The starting design was an antibody Fv modelled against a largely helical face of an Hpt domain-containing protein from Eubacteriales.

Target: MCFSQLLVLIGVDAPDAVARFGGQEALLRRFLLKFPQDPTFGALDAAHNAGDIEALTRQVHTLKGVTANLGLAPLSRLAADYLAALRAGTPLSALDAQYQALCAEYRRVTEAIVQFSAGNPA

Starting Fv: VH: EVQLVQSGAEVKKPGASVKVSCKASGYTFTSYNMHWVRQAPGQGLEWIGYIDPKDGTTTYRRKFQGRVTMTADTSTSTVYMELSSLRSEDTAVYYCARFNYETFAFDYWGQGTLVTVSS VL: DVQVTQSPSSLSASVGDRVTITCRSSQSISEFFAIYGLSWYLHKPGKAPQLLIYEASSRASGVPDRFSGSGSGTDFTLTISSLQPEDFATYYCQQLDLPRVTFGQGTKVEIK

Backbone model:
């Protein structure tokens, strides 16, 4: 799988994302390959399981920002919708399906990136 | 070896323009963005902007938008930075610097060009 | 724009001292981009800046072991473990704020 195929698979709008990286596809590639190492989602999941709404809201806001800048459009949209619901005061019990969709998309994206990295070392 | 060699010192009056050159050698000119950074007397380093020499795409710090123009000449491997409507606060040493995508940092710098703006 | 704040603005130290300089990137940049886009430079009068540390903690080629970088979140530290006479310089952190760059205001290190 080549890098352009990875971008399609994980839902990156390539022209828009590359423009945010100053036209530097190599720079986008470097940051995208580091994304699975970002601790934000782990902290987000821990806050969710602890019922810590304030921490959860901060971590979801961070995830939305990172994914938007990387051009991960489906993941960023799920994070933005979840964030809006949290800020509206919607209880976690009413958001379980939304949370599970966020987790599933995160896993789909990070597993694809990790597999691409393994097949394209250096 | 990578080298960035800049044009010599300039003295300008307020309202004038200055064009500083940066000639690159020792690497593939079109493969790296070139940035410009300045240091006014008693001040720190201030980023101005960059040019992608492959296609001429530029991004400038908002403070300089409308006053700075960067161009590249691939036949001479030279980047130019022109700053117009000069003010006394534009007095500074101007550096070109090459951006390295593997380190996310500037690995090579020009020697600097002093631009003095005085009445 | 990301704001980058260095402290202290200046310090005096003796040869052999441990020196610590801090750099904080504003909360408008995510920790993910802050860590990988943070660099440290050494700048001496009359010379071009020299890269010391990139990606918050990686030493550039040829940089002595006494220089180290660390950080978490948006807070970063440059440490000189045993100050040498040649370390008299001004030190800058730099934050990549895609696609732009911001420098800290600098820290002047004076040797007594």
């Amino acid at each position: 799988m080549c890098f352009s195929q990875l971008l399609v698979l994980i839902g990156v709008d390539a022209p828009d994302a590359v423009a945010r990286f100053g036209g530097q596809e190599a720079l986008l590639r470097r940051f995208l390959l580091k994304f699975p190492q970002d601790p934000t989602f782990g902290a987000l999941d821990a806050a969710h399981n602890a019922g810590d709404i304030e921490a959860l809201t901060r971590q979801v806001h961070t995830l939305k920002g990172v994914t938007a800048n990387l051009g991960l459009a489906p993941l960023s949209r799920l994070a933005a919708d979840y964030l809006a619901a949290l800020r509206a005061g919607t209880p976690l019990s009413a958001l379980d399906a939304q949370y599970q969709a966020l987790c599933a998309e995160y896993r789909r994206v990070t597993e694809a990136i990790v597999q691409f990295s393994a097949g394209n070392p250096a | 070896e990578v080298q960035l060699v800049q044009s010599g010192a300039e003295v300008k009056k307020p309202g004038a323009s200055v064009k500083v050159s940066c000639k690159a050698s020792g690497y593939t000119f079109t493969s790296y963005n070139m940035h410009w950074v300045r240091q006014a007397p008693g001040q720190g380093l201030e980023w101005i902007g960059y040019i992608d020499p492959k296609d001429g795409t530029t991004t400038y710090r908002r403070k300089f938008q409308g006053r700075v123009t960067m161009t590249a000449d691939t036949s001479t491997s030279t980047v130019y930075m022109e700053l117009s409507s000069l003010r006394s606060e534009d007095t500074a040493v101007y550096y070109c610097a090459r951006f390295n995508y593997e380190t996310f940092a500037f690995d090579y710098w020009g020697q600097g060009t002093l631009v003095t703006v005085s009445s | 724009d990301v704001q980058v704040t260095q402290s202290p603005s200046s310090l005096s130290a003796s040869v052999g001292d441990r020196v610590t300089i801090t750099c904080r990137s504003s909360q408008s940049i995510s920790e993910f981009f802050a860590i990988y886009g943070l660099s440290w430079y050494l700048h001496k009068p009359g010379k071009a800046p020299q890269l010391l540390i990139y990606e918050a903690s990686s030493r550039a080629s040829g940089v002595p072991d006494r220089f180290s970088g660390s950080g978490s979140g948006t807070d970063f530290t440059l440490t000189i473990s045993s100050l040498q006479p040649e370390d008299f310089a001004t030190y800058y952190c730099q934050q990549l704020d895609l696609p732009r760059v911001t420098f800290g205001q600098g820290t002047k290190v004076e040797i007594k």

Numbering is sequential along each chain; binder residues carry VH or VL, and all others belong to the target. Side chains from CDR-L1, CDR-L3 and CDR-H3 gathered around target F31. VL E55 formed salt bridges with R30 and K34, while VH N33 and VH Y50 hydrogen-bonded to the loop spanning G22 to Q24. All structures and binding changes described here were computed, not measured in the lab.

## VL F32Y

VL F32, in CDR-L1, lay against target F31, K34, F35, D38, V66 and L70. With tyrosine there, predicted affinity decreased relative to the starting design, which remained the current lead. The tyrosine hydrogen-bonded to the backbone of F31 and F35 but lost the packing on K34. Those bonds probably did not repay the cost of burying a hydroxyl in a mostly apolar site.

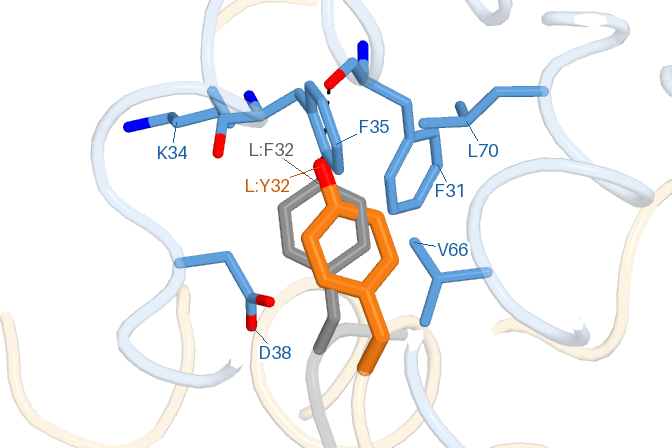
VL F32Y, with the old side chain in gray, the new one in orange, and target residues including F31, F35, V66 and L70 in blue. Throughout, dashed lines are the polar contacts of just the one model drawn; some don't hold up in repeat predictions, and the text doesn't count them.

## VL F33W

Its neighbour VL F33 touched target F21, F31, N69 and L70. Against the current lead, the tryptophan candidate was predicted to be far worse. It could not be placed with confidence, so its contacts are unknown, though the larger ring may simply not fit.

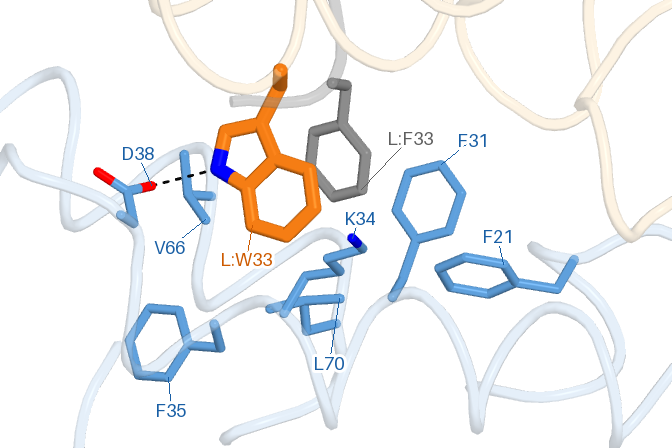
VL F33W beside target F21, F31, V66 and L70.

## VH F104L

In CDR-H3, VH F104 rested on target L27, R30, F31 and K34. The computed verdict on leucine was beneficial, and this candidate became the current lead. Leucine kept only R30 and F31, while VH Y101 gained packing on L27. The smaller side chain may have let the loop settle more closely against the helix.

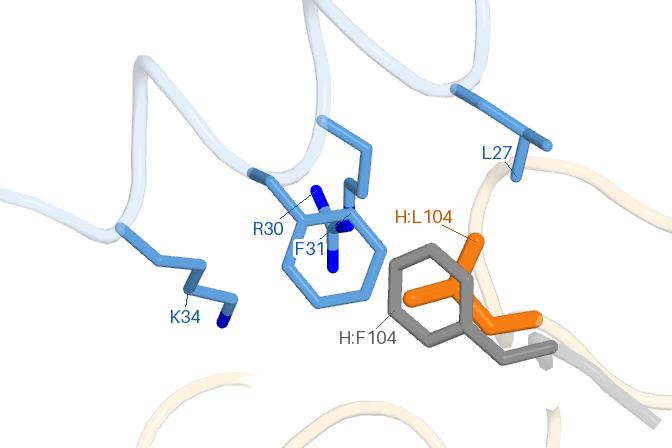
VH F104L with target L27, R30, F31 and K34.

## VH Y101E

VH Y101, in the same loop, hydrogen-bonded to target Q24 and lay across Q24, A26 and L27. With glutamate in its place, binding was expected to be greatly reduced, and the mutation was dropped. Glutamate reached only A26, and VL L96 lost contact with F31. A carboxylate is presumably a poor substitute for a ring covering apolar surface.

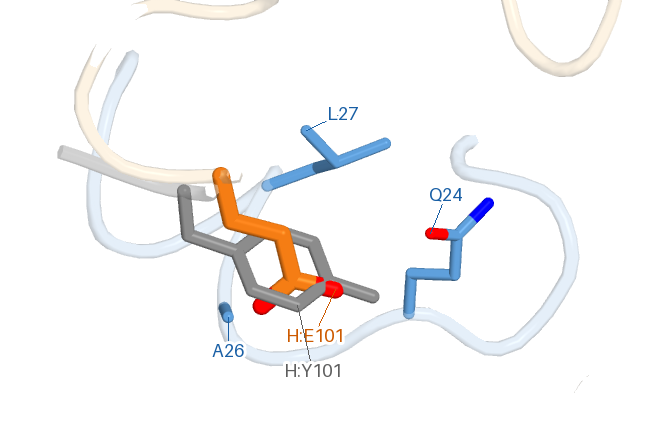
VH Y101E with target Q24, A26 and L27.

## VH F99M

VH F99, also in CDR-H3, leaned on target L27. The methionine candidate had lower predicted affinity than the current lead and was set aside. Methionine found no lasting contact, and VH Y50 lost a hydrogen bond to Q24, although VH N33 gained packing there. The rigid ring likely both reached L27 and braced its neighbours.

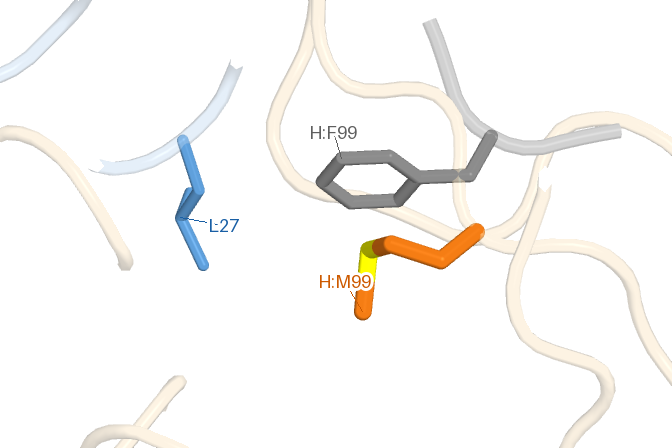
VH F99M near target L27.

## VH N33S

VH N33, in CDR-H1, hydrogen-bonded to target Q24. Serine was predicted to be better than the current lead and was carried forward alongside VH F104L. It preserved the bond, while VH Y50 regained its hydrogen bond to the G22 backbone and VL P99 picked up F21. A shorter polar side chain may have allowed the target loop to draw nearer.

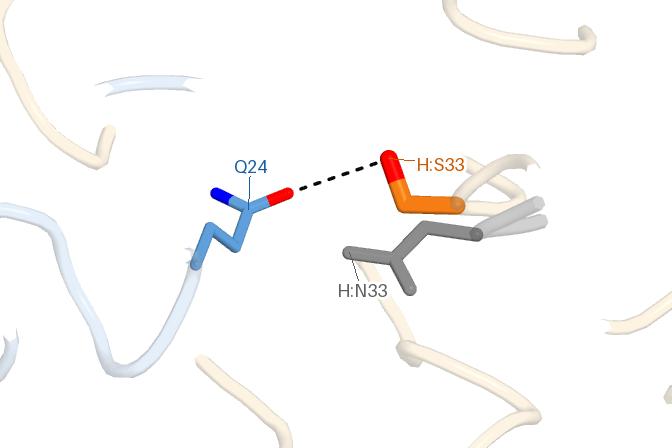
VH N33S with target Q24.

## VH Y101K

This candidate put lysine in place of the VH Y101 ring that covered target Q24, A26 and L27. The computed verdict was strongly detrimental, so tyrosine stayed. Lysine touched only A26, and neither it nor VH S33 bonded to Q24. Since both charges fared badly, the likelier cause was loss of the tyrosine's packing and hydrogen bond.

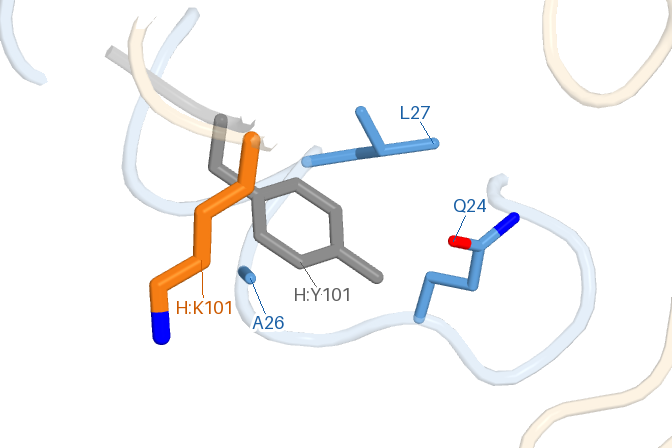
VH Y101K with target Q24, A26 and L27.

## VL L98Y

In CDR-L3, VL L98 contacted target F21, L27 and F31. With tyrosine substituted, modelled binding was sharply reduced, and the current lead stood. The ring kept F21 and L27 but exchanged F31 for Q24; VH S33 lost its bond to Q24, and VL P99 lost F21. The added bulk seems to have disturbed the fit around the target loop.

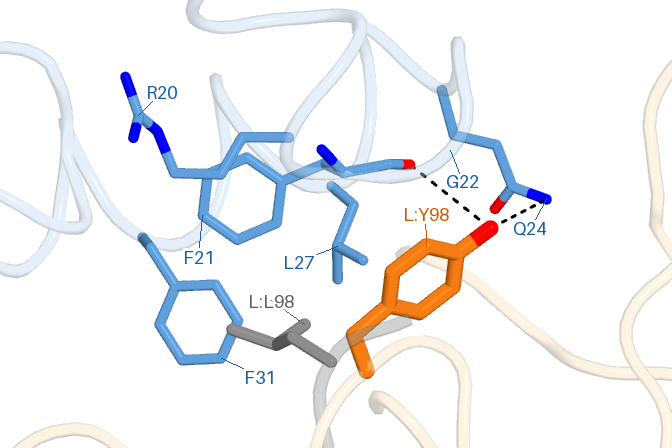
VL L98Y among target F21, Q24, L27 and F31.

## VL P99A

Next along CDR-L3, VL P99 sat against target F21 and G22. Alanine increased predicted affinity and joined the two VH mutations in the current lead. It touched only F21, and VL L98 came away from L27 and F31. These contacts do not explain the gain, although release of proline's backbone constraint is one possibility.

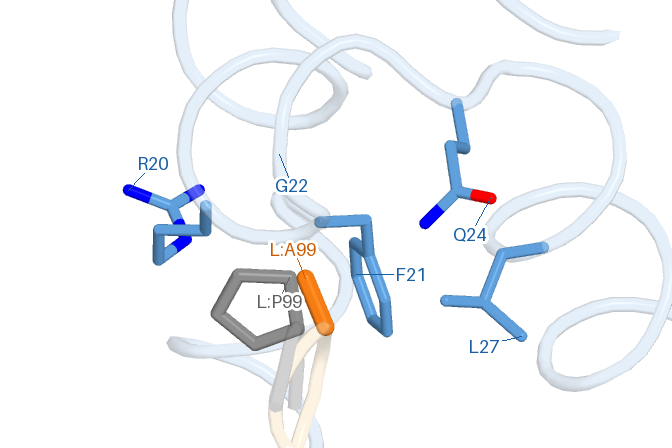
VL P99A near target R20, F21, G22 and Q24.

## VH Y50F

VH Y50, in CDR-H2, packed against target Q24 and hydrogen-bonded to both Q24 and the G22 backbone. Phenylalanine was predicted to be roughly equivalent to the current lead and was not adopted. It lost both bonds but lay against G22 and Q24, suggesting that the hydroxyl offered little net advantage.

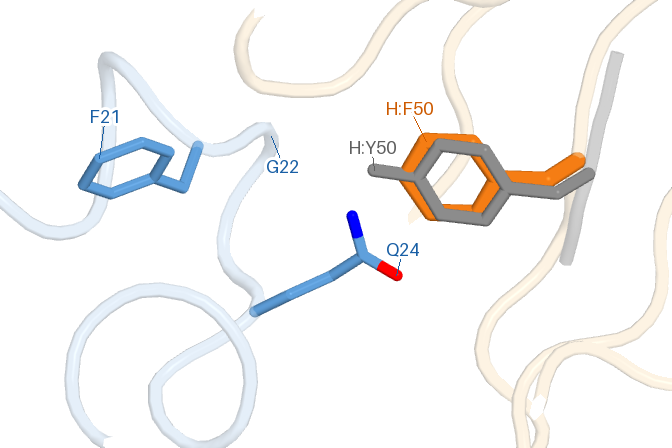
VH Y50F with target F21, G22 and Q24.

## VL L96A

VL L96, in CDR-L3, met the target only at F31. Trimming it to alanine drew a strongly detrimental prediction, and leucine was retained. Alanine made no persistent contact with the target, probably leaving a gap in the hydrophobic enclosure around F31.

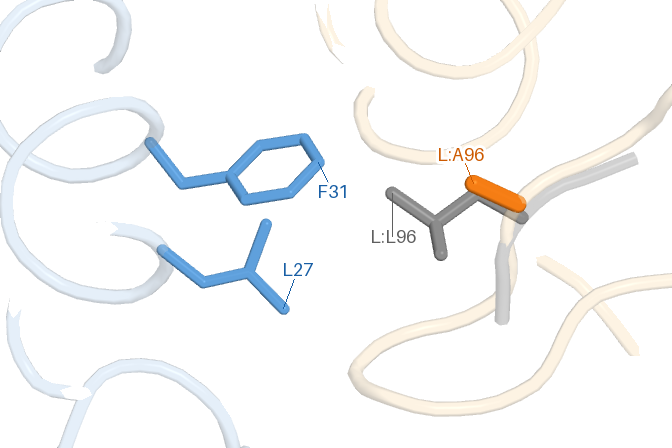
VL L96A with target L27 and F31.

## VL L98G

In the current lead, VL L98 rested on target F21 alone. With glycine there, binding was expected to be about maintained, and the lead did not change. Glycine only grazed R20, F21 and L27. The leucine apparently contributed little once VL P99A was present, which fits the idea that tyrosine had suffered from its bulk.

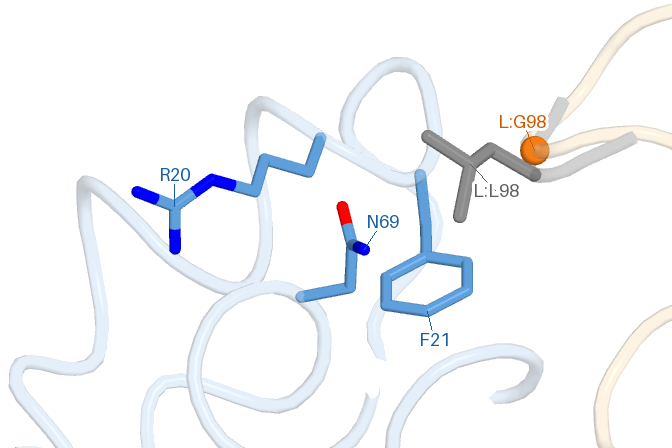
VL L98G near target R20, F21 and N69.

## VH L104W

VH L104 lay against target R30 and F31. Tryptophan decreased predicted affinity relative to the current lead, so leucine stayed. Yet the indole also reached L27 and K34, the VH Y101 backbone bonded to R30, and VL L96 gained L27. Like the original phenylalanine, tryptophan touched more and ranked below leucine, perhaps because a large ring strains the fit here.

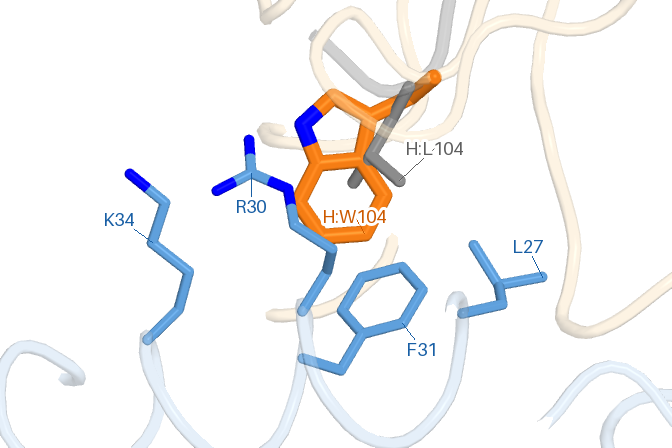
VH L104W with target L27, R30, F31 and K34.

## VH Y101R

Here arginine replaced VH Y101, with its bond to target Q24 and its packing on Q24, A26 and L27. The candidate was predicted to be worse than the current lead and was not kept. Arginine packed only on A26 but preserved the Q24 hydrogen bond, which may be why it cost less than glutamate or lysine had.

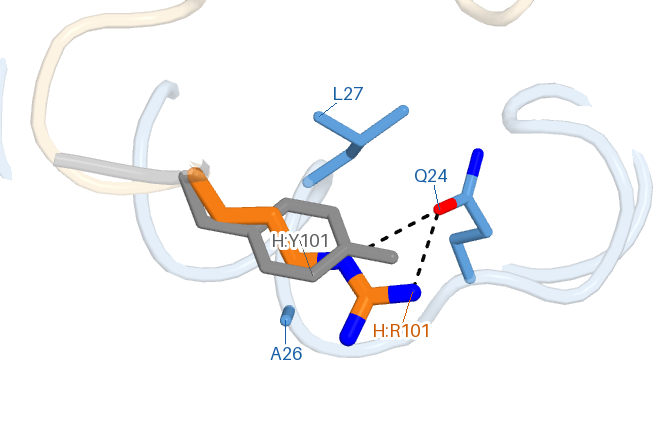
VH Y101R with target Q24, A26 and L27.

## VL F33L

VL F33 by now contacted target F21, F31, V66, N69 and L70. The computed verdict on leucine was detrimental, and phenylalanine remained. Leucine held only F31 and N69, and a new hydrogen bond from VL Y36 to Q37 did not make up the difference. Taken with tryptophan, this suggested a site sized for a phenyl ring.

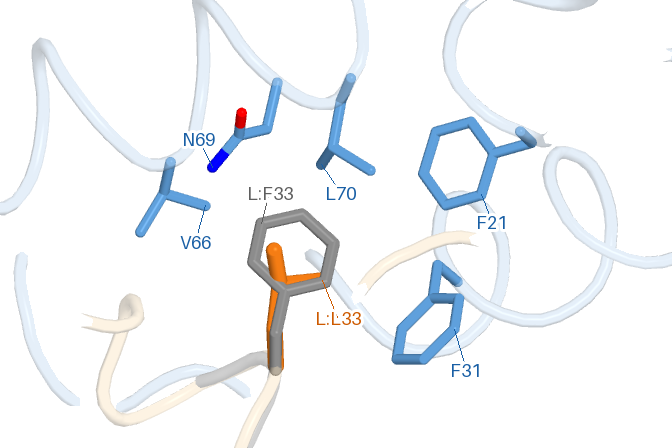
VL F33L with target F21, F31, V66, N69 and L70.

## The best design and what the target favors

The best design combined VH N33S/F104L with VL P99A. It was predicted to bind far better than the start, with a confidently modelled interface.

Final Fv: VH: EVQLVQSGAEVKKPGASVKVSCKASGYTFTSYSMHWVRQAPGQGLEWIGYIDPKDGTTTYRRKFQGRVTMTADTSTSTVYMELSSLRSEDTAVYYCARFNYETLAFDYWGQGTLVTVSS VL: DVQVTQSPSSLSASVGDRVTITCRSSQSISEFFAIYGLSWYLHKPGKAPQLLIYEASSRASGVPDRFSGSGSGTDFTLTISSLQPEDFATYYCQQLDLARVTFGQGTKVEIK

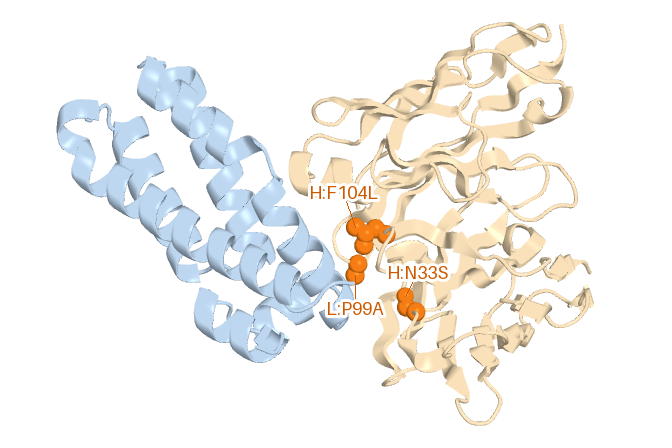
The final complex, with the target in pale blue, the binder in pale orange, and the side chains of VH N33S/F104L and VL P99A as orange spheres.

The predictions favored a closely fitted hydrophobic enclosure for target F31: phenylalanines at VL 32 and VL 33, both extending to V66 and L70, and leucines at VL 96 and VH 104. Target L27 was best covered by the rings of VH F99 and VH Y101, the latter also bonding to Q24. Beside the G22 to Q24 loop, small residues did well, namely serine at VH 33 and alanine at VL 99. VL Y36 on F31 and K34, and the salt bridges from VL E55 to R30 and K34 and from VH E102 to R30, completed the interface, though none was tested by mutation.

There was latitude at VH 50, which tolerated phenylalanine, and at VL 98, which tolerated glycine. The predictions argued against a hydroxyl at VL 32, a larger or smaller side chain at VL 33, aromatic bulk at VH 104 or VL 98, charge at VH 101, methionine at VH 99, and truncation at VL 96. On this surface, they rewarded a side chain of suitable size and polarity more consistently than one that simply made more contacts.